# Refining a nanobody against histidinol-phosphate transaminase

The target is histidinol-phosphate transaminase, an enzyme of histidine biosynthesis, and the sequence used here may represent just one of its domains.

Target sequence: MQVKDALVGERRRLMAALADVPYLEPYPSHANFILCKVQGRDAKGVKDALANKGIMVRHYAKKELSGFIRISVGKPEHTDALLEALHSI

Starting nanobody (VHH): QVQLVESGGGLVQAGGSLRLSCAASGSISSIRVMGWYRQAPGKQRDFLAVILRDGSTEYADSVKGRFTISRDNAKNTAYLQMNSLKVEDTAVYYCAAKLSGYPLKTYWGQGTQVTVSS

A model of the two together, with the target as the first chain:
Amino acid sequence: MQVKDALVGERRRLMAALADVPYLEPYPSHANFILCKVQGRDAKGVKDALANKGIMVRHYAKKELSGFIRISVGKPEHTDALLEALHSI
Amino acid sequence: QVQLVESGGGLVQAGGSLRLSCAASGSISSIRVMGWYRQAPGKQRDFLAVILRDGSTEYADSVKGRFTISRDNAKNTAYLQMNSLKVEDTAVYYCAAKLSGYPLKTYWGQGTQVTVSS
């Protein structure tokens, strides 16, 4: 019960952080991840650049998903590190 | 809806400077974030700089120390001061923005050409 409440709270915070990233269009989510359309940049390129900064997100080669990255809801400090990385690549 | 218009591009010799402007107009309550990107021929659009409503900024490593982003919240305008320009900076420069609140849609300008000659 308390874990679910913490995850919902952090999902809302992650959504707000992604709204600060001009090249991402995050989709509303009820899951433990947020799907983001990558606008104006190559989605695999974004995934790879984030990985070089120690930030892991998912990208799928499948045609319907190739323009997207998937970001898992994590601990608050992971959200902060993610936002810094998204604004440096 | 929101429209972004870039201006200030042009031809400049290497080592020179340009100042770009991105004016946002339309139904604007407040702008959460504005950013600058560029696209060289045959390349993908690359991140350059972002500025949030509170004035905090981030830059791509390739332009740190040479480019400075700023914004005037009263005019809904972002600026990109570009110093020490190199031939490699030749590109179309694009502005992007998102409004506070929903929807979290990215708005893009049509771009302004910057050409740096040797």

Residues are numbered sequentially along each chain, with no antibody numbering scheme. The site runs from the end of a target helix (Met15 to Asp20), through a loop (Val21 to Tyr23), into a strand (Leu24 to Pro26). It also includes the loop from Gln39 to Asp42 and the chain's end, His87 to Ile89.

All structures and binding outcomes here come from computation, not from measurement. Each variant is built on, and compared with, the best design so far, called the incumbent.

## 1. L104Y

Leu104, in the binder's CDR3, rests against the target's Ala19 and Pro26. Predicted binding after L104Y is stronger, and the variant becomes the incumbent.

Tyrosine keeps those contacts and also reaches the target's Met15. Elsewhere, binder Tyr102 and Trp108 meet target Pro28 and Tyr23, respectively, while binder Glu58 eases off His87. A broad aromatic ring probably covers this nonpolar patch better than leucine does.

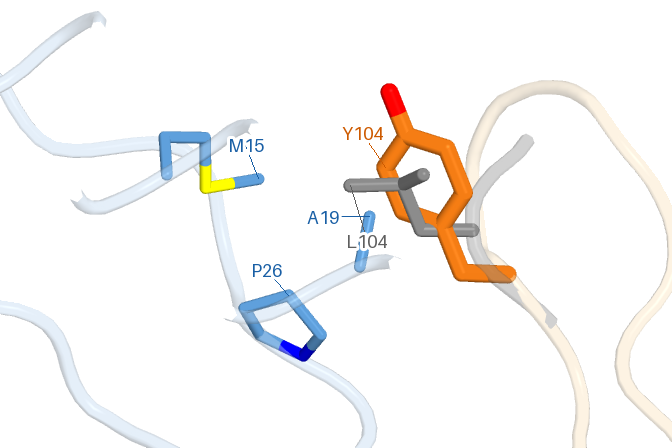
L104Y beside target Met15, Ala19 and Pro26, with the old side chain gray, the new one orange and the target's residues blue. Here and below, any dashes link polar atoms that lie close in one sampled model; a bond that most other predictions lack is treated as absent in the text.

## 2. K105S

Next along CDR3, Lys105 only grazes the target's Glu25. K105S yields a binder expected to grip the target less firmly than the incumbent, so Lys105 stays.

Serine is just as peripheral, and the neighbouring binder residue Thr106 stops packing against Glu25. The effect may be indirect, through the shape of the loop.

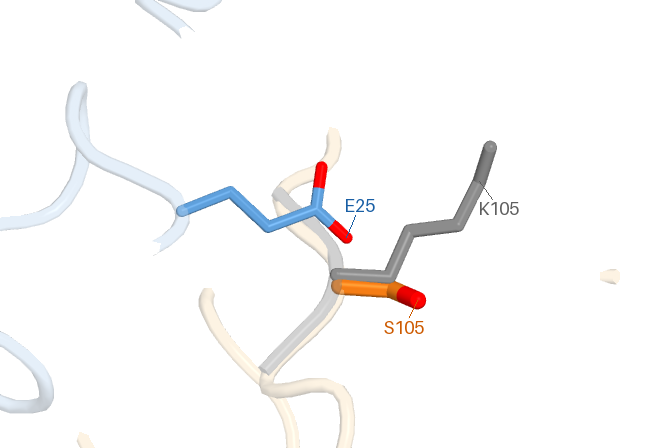
K105S beside target Glu25.

## 3. K98Q and P103I

Both replacements lie in CDR3. Lys98 hydrogen-bonds to the target backbone at Ala19, Val21 and Leu24 and lies against Pro22, whereas Pro103 just brushes Glu25. The variant's predicted affinity falls sharply, and neither replacement is kept.

No reliable bound arrangement emerges. Lysine's charged tip suits a cluster of backbone carbonyls, which the shorter, neutral glutamine may serve poorly. Removing proline could also loosen the loop, however, and the two effects cannot be separated here.

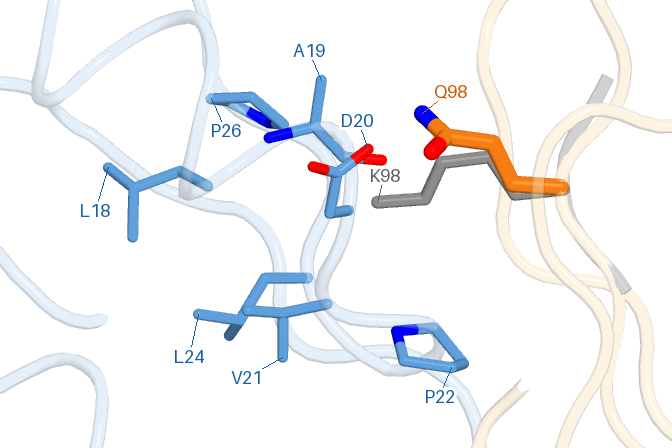
K98Q, with the variant laid onto the earlier design's pose, beside target Leu18 to Pro22, Leu24 and Pro26.

## 4. D54G and E58A

In CDR2, Asp54 has no lasting contact with the target, and Glu58 only skims the target's His87. The binder bearing both replacements is predicted to stick better than the incumbent and takes its place.

Gly54 and Ala58 are no more engaged than their predecessors, and binder Gln44 loses contact with target Gly45, so the contacts do not explain the gain. Shedding negative charge near a site containing Asp20 and Glu25 might help, but neither replacement can be credited alone.

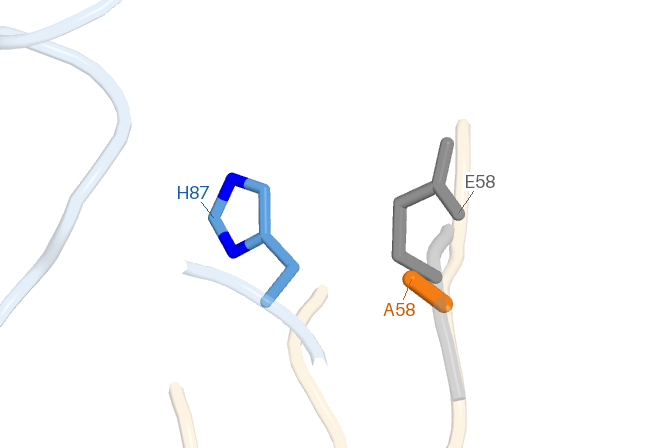
E58A beside target His87.

## 5. V33R

Val33, in CDR1, sits against the target's Asp20 and Pro22. Modelled binding after V33R is weaker, and the valine is retained.

Arginine hydrogen-bonds to the target backbone at Val21, Pro22 and Leu24, but the nanobody now docks differently. It may be too long for valine's space, and it may compete with binder Lys98 for the same carbonyls. New hydrogen bonds need not pay for a disturbed interface.

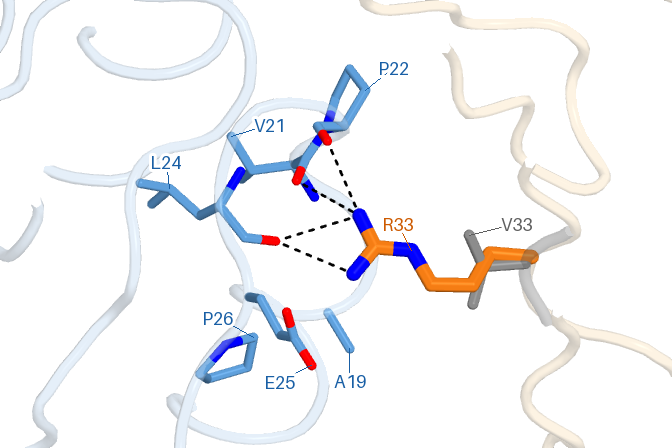
V33R, with the old binder laid onto the new pose, beside target Ala19, Val21, Pro22 and Leu24 to Pro26.

## 6. Y104L

This replacement restores leucine where the incumbent's Tyr104 lies on the target's Ala19 and Pro26. The resulting binder is predicted to hold the target less firmly, so tyrosine stays.

Leucine touches the same residues, but binder Phe47 loses a backbone-to-backbone hydrogen bond with target Ile89, and binder Thr106 no longer packs against Glu25. As in the first variant, the ring seems to seat the binder better.

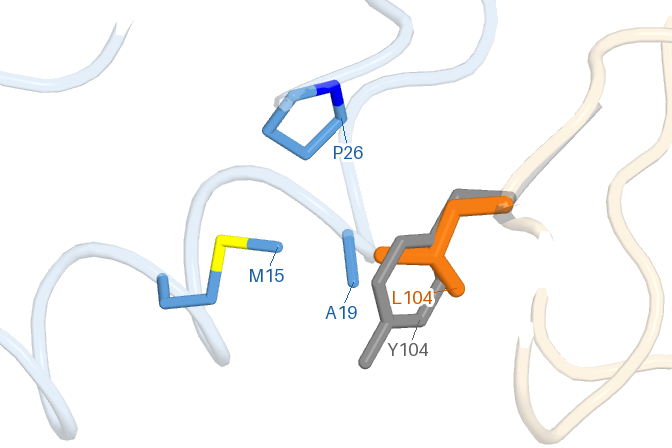
Y104L beside target Met15, Ala19 and Pro26.

## 7. R32V

Arg32, in CDR1, forms a salt bridge with the target's Asp20, hydrogen-bonds to the backbone of Ala16 and Ala19, and leans on Ala19. The R32V variant's computed affinity drops steeply, and it is discarded.

The complex has no dependable pose. The end of a helix exposes carbonyl oxygens, here beside an acidic side chain, and arginine can engage both. Valine's short hydrocarbon side chain can engage neither, which probably explains the loss.

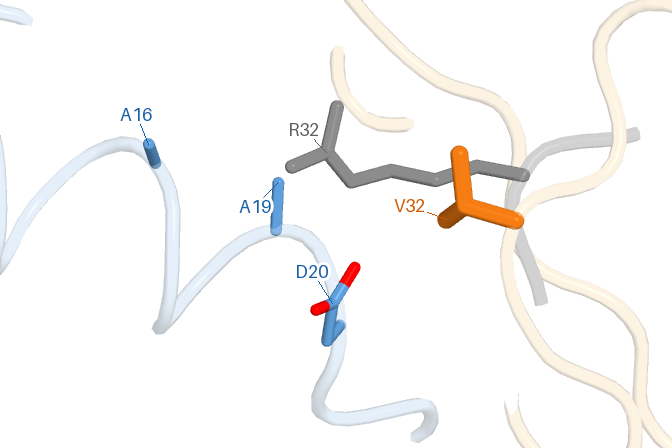
R32V beside target Ala16, Ala19 and Asp20.

## 8. A58T

The binder's Ala58 makes only glancing contact with the target's His87. The binder bearing A58T is expected to stick about as well as the incumbent, which remains in place.

Threonine does pack against His87. That contact apparently adds little, perhaps because it lies at the edge of the interface.

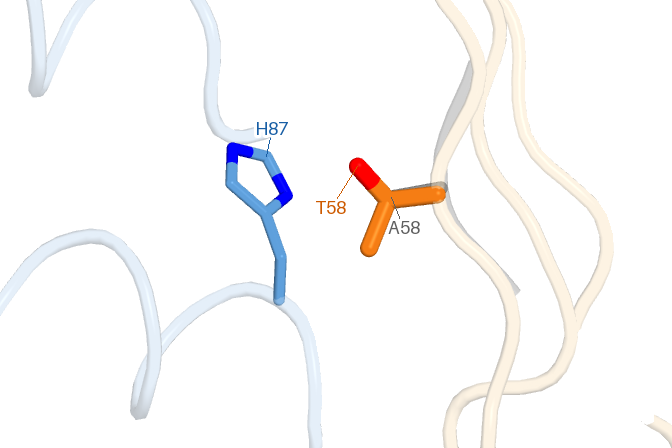
A58T beside target His87.

## 9. R32N and V50I

Arg32 engages the target's Ala16, Ala19 and Asp20, while Val50, in CDR2, nestles against Pro22 and His87. Predicted binding after the pair of replacements is much weaker, and both are dropped.

Ile50 keeps valine's partners. Asn32 hydrogen-bonds to Asp20 but gives up the salt bridge and the backbone bonds. That makes position 32 the likelier cause, although this variant cannot clear the isoleucine.

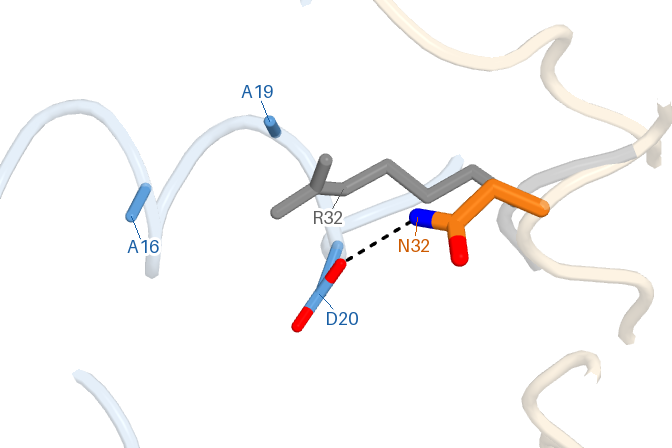
R32N beside target Ala16, Ala19 and Asp20.

## 10. Y104A

Tyr104 covers the target's Ala19 and Pro26. Y104A yields a binder with a weaker predicted grip than the incumbent's, and it is set aside.

Alanine loses both contacts and merely brushes the target's Glu25. A methyl group is presumably too small to span the gap between helix and strand.

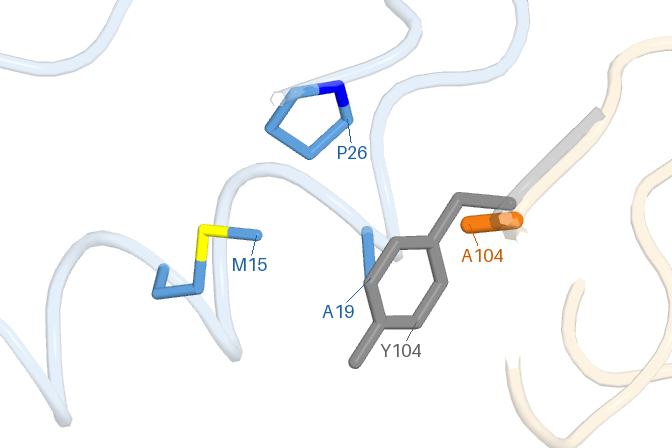
Y104A beside target Met15, Ala19 and Pro26.

## 11. V50L

The binder's Val50 fits against the target's Pro22 and His87. The V50L variant's modelled affinity decreases, so valine stays.

Leucine keeps both partners, but contacts shift around it. Binder Tyr37, Arg45 and Ala58 gain interactions with target Tyr23, Gly40 and His87, respectively. Meanwhile, binder Phe47 and Lys98 lose hydrogen bonds to the backbone of Ile89 and Leu18, and Thr106 stops packing on Glu25. The larger side chain may be nudging a snug interface out of alignment.

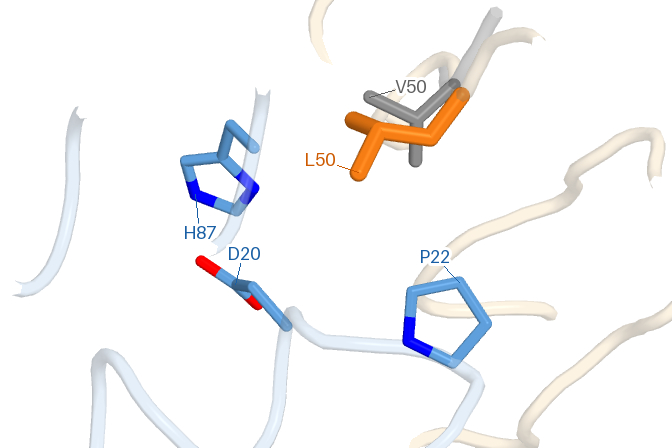
V50L beside target Asp20, Pro22 and His87.

## 12. R32E

Glutamate replaces the binder's Arg32, which pairs with target Asp20 and bonds to the backbone at Ala16 and Ala19. This binder is predicted to stick far worse than the incumbent and is not kept.

No convincing complex forms in the model. Glutamate cannot donate hydrogen bonds to the carbonyls, and its negative charge would be expected to repel Asp20.

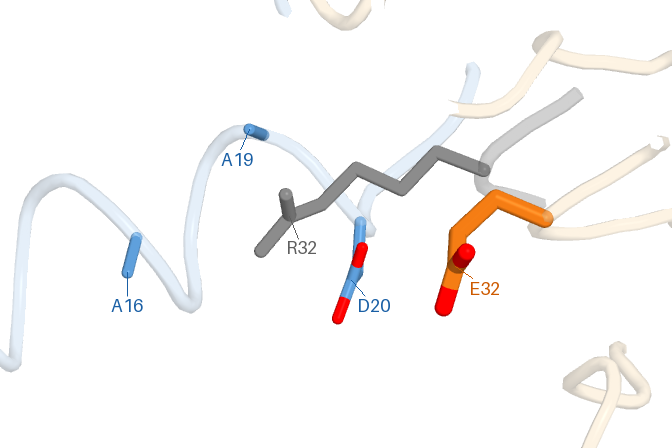
R32E beside target Ala16, Ala19 and Asp20.

## 13. R32N

Asparagine now replaces Arg32 on its own, opposite the target's Ala16, Ala19 and Asp20. Computed binding after R32N is much weaker, and the incumbent stands.

Asn32 again offers just a hydrogen bond to Asp20, and binder Thr106 loses its packing against Glu25. R32N is therefore enough to cause a large predicted loss without V50I. A short, neutral amide seems a poor substitute for arginine's reach and charge.

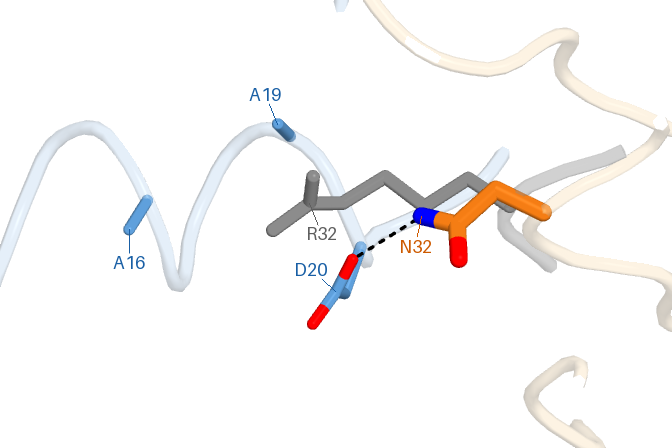
R32N beside target Ala16, Ala19 and Asp20.

## 14. Y104F

This replacement removes the hydroxyl from Tyr104, whose side chain rests on the target's Ala19 and Pro26. It yields a binder expected to grip about as firmly as the incumbent, so tyrosine is retained.

Phenylalanine preserves both contacts. Together with the leucine and alanine results, this suggests that the ring supplies most of the benefit.

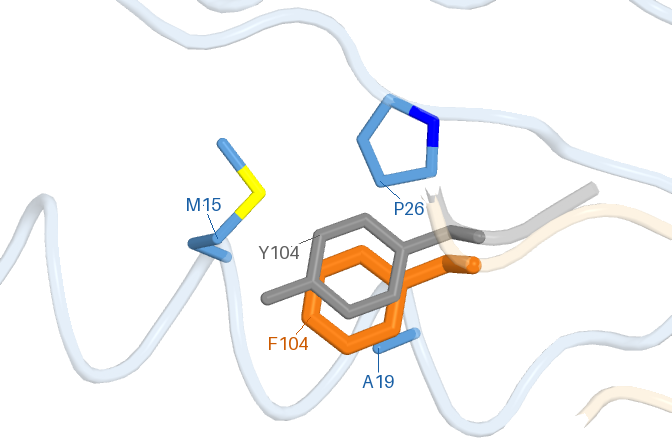
Y104F beside target Met15, Ala19 and Pro26.

## 15. K105T

The binder's Lys105 still makes only faint contact with the target's Glu25. The K105T variant's predicted affinity increases, and it becomes the incumbent.

Threonine itself hardly touches Glu25. However, binder Tyr104 gains a hydrogen bond to the backbone of target Met15, and Trp108 gains contact with Arg41. In exchange, binder Arg32 and Phe47 lose hydrogen bonds to the backbone of Ala16 and Ile89, and Tyr37 leaves Pro22.

Serine fared worse here on an earlier incumbent, so simply removing lysine is an unlikely explanation. Threonine's branched side chain favors an extended backbone and may position CDR3 better.

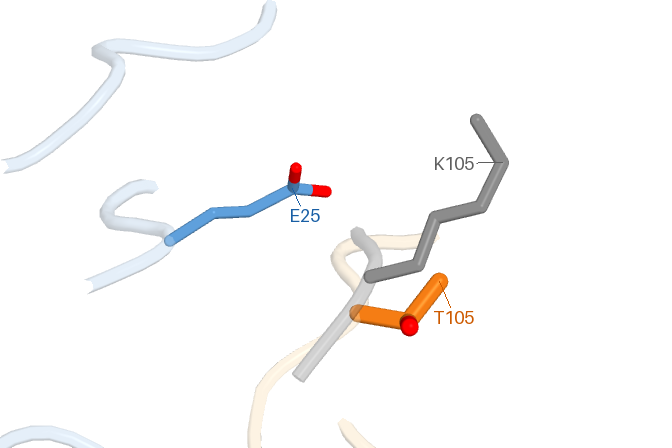
K105T beside target Glu25.

## 16. R32E

In the new incumbent, Arg32 still forms its salt bridge with the target's Asp20 and both packs against and hydrogen-bonds to Ala19. The binder bearing R32E is expected to stick far less well, and it is rejected.

Once more there is no trustworthy pose. The change in CDR3 does not appear to relieve the need for a positive hydrogen-bond donor here.

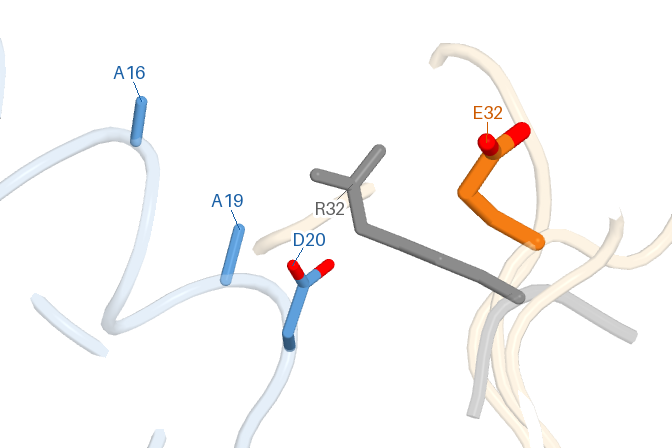
R32E beside target Ala16, Ala19 and Asp20.

## 17. Y104G

Tyr104 now packs against the target's Met15, Ala19 and Pro26 and hydrogen-bonds to the Met15 backbone. Predicted binding after Y104G is much weaker, so tyrosine remains.

Glycine loses all of this and only grazes Glu25. The contacts given up with K105T return, but binder Lys98 and Trp108 lose their packing against target Val21 and Arg41. Glycine probably both uncovers the nonpolar patch and makes CDR3 more flexible.

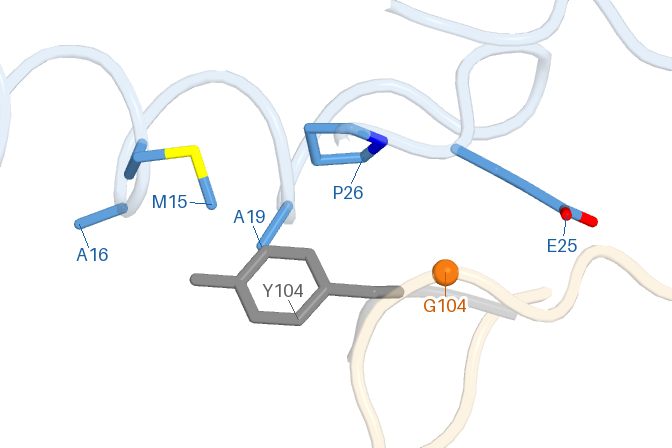
Y104G beside target Met15, Ala16, Ala19, Glu25 and Pro26.

## The final design

The best design is variant 15, which carries D54G, E58A, L104Y and K105T. It is predicted to bind far better than the starting nanobody, and its interface is modelled with confidence.

Final sequence: QVQLVESGGGLVQAGGSLRLSCAASGSISSIRVMGWYRQAPGKQRDFLAVILRGGSTAYADSVKGRFTISRDNAKNTAYLQMNSLKVEDTAVYYCAAKLSGYPYTTYWGQGTQVTVSS

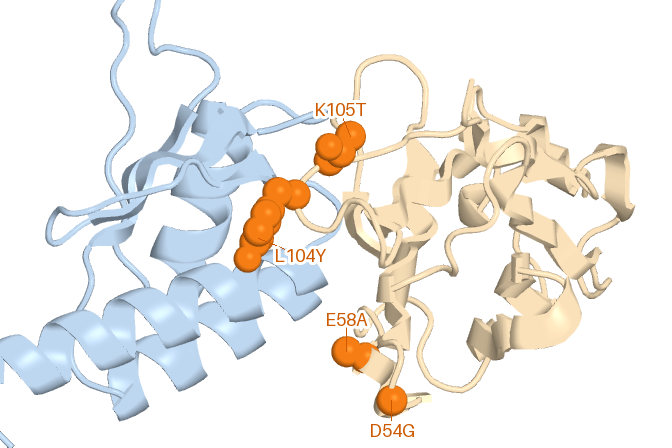
The whole final complex, with the target pale blue, the binder pale orange and the side chains that differ from the start shown as orange spheres.

## What this target wants from a binder

The predictions favor a long, positive hydrogen-bond donor at binder position 32, where arginine meets target Asp20 and the Ala19 backbone. They also favor an aromatic ring at 104, over target Met15, Ala19 and Pro26, with tyrosine and phenylalanine about equal where compared. Compact valines suit positions 33 and 50, on either side of target Pro22.

Binder Lys98, which bonds to the target backbone at Leu18, Val21 and Leu24, looks worth keeping, although it is never replaced alone. Thr106 and the framework residues Tyr37, Arg45, Phe47 and Trp108 extend the interface, with Leu52 against target Asp20, but none of these is tested. At the margins, the predictions favor threonine at 105 and the combination of Gly54 with alanine or threonine at 58.

They disfavor valine, asparagine or glutamate at 32, extra bulk such as arginine at 33 or leucine at 50, small or aliphatic residues at 104, and serine at 105.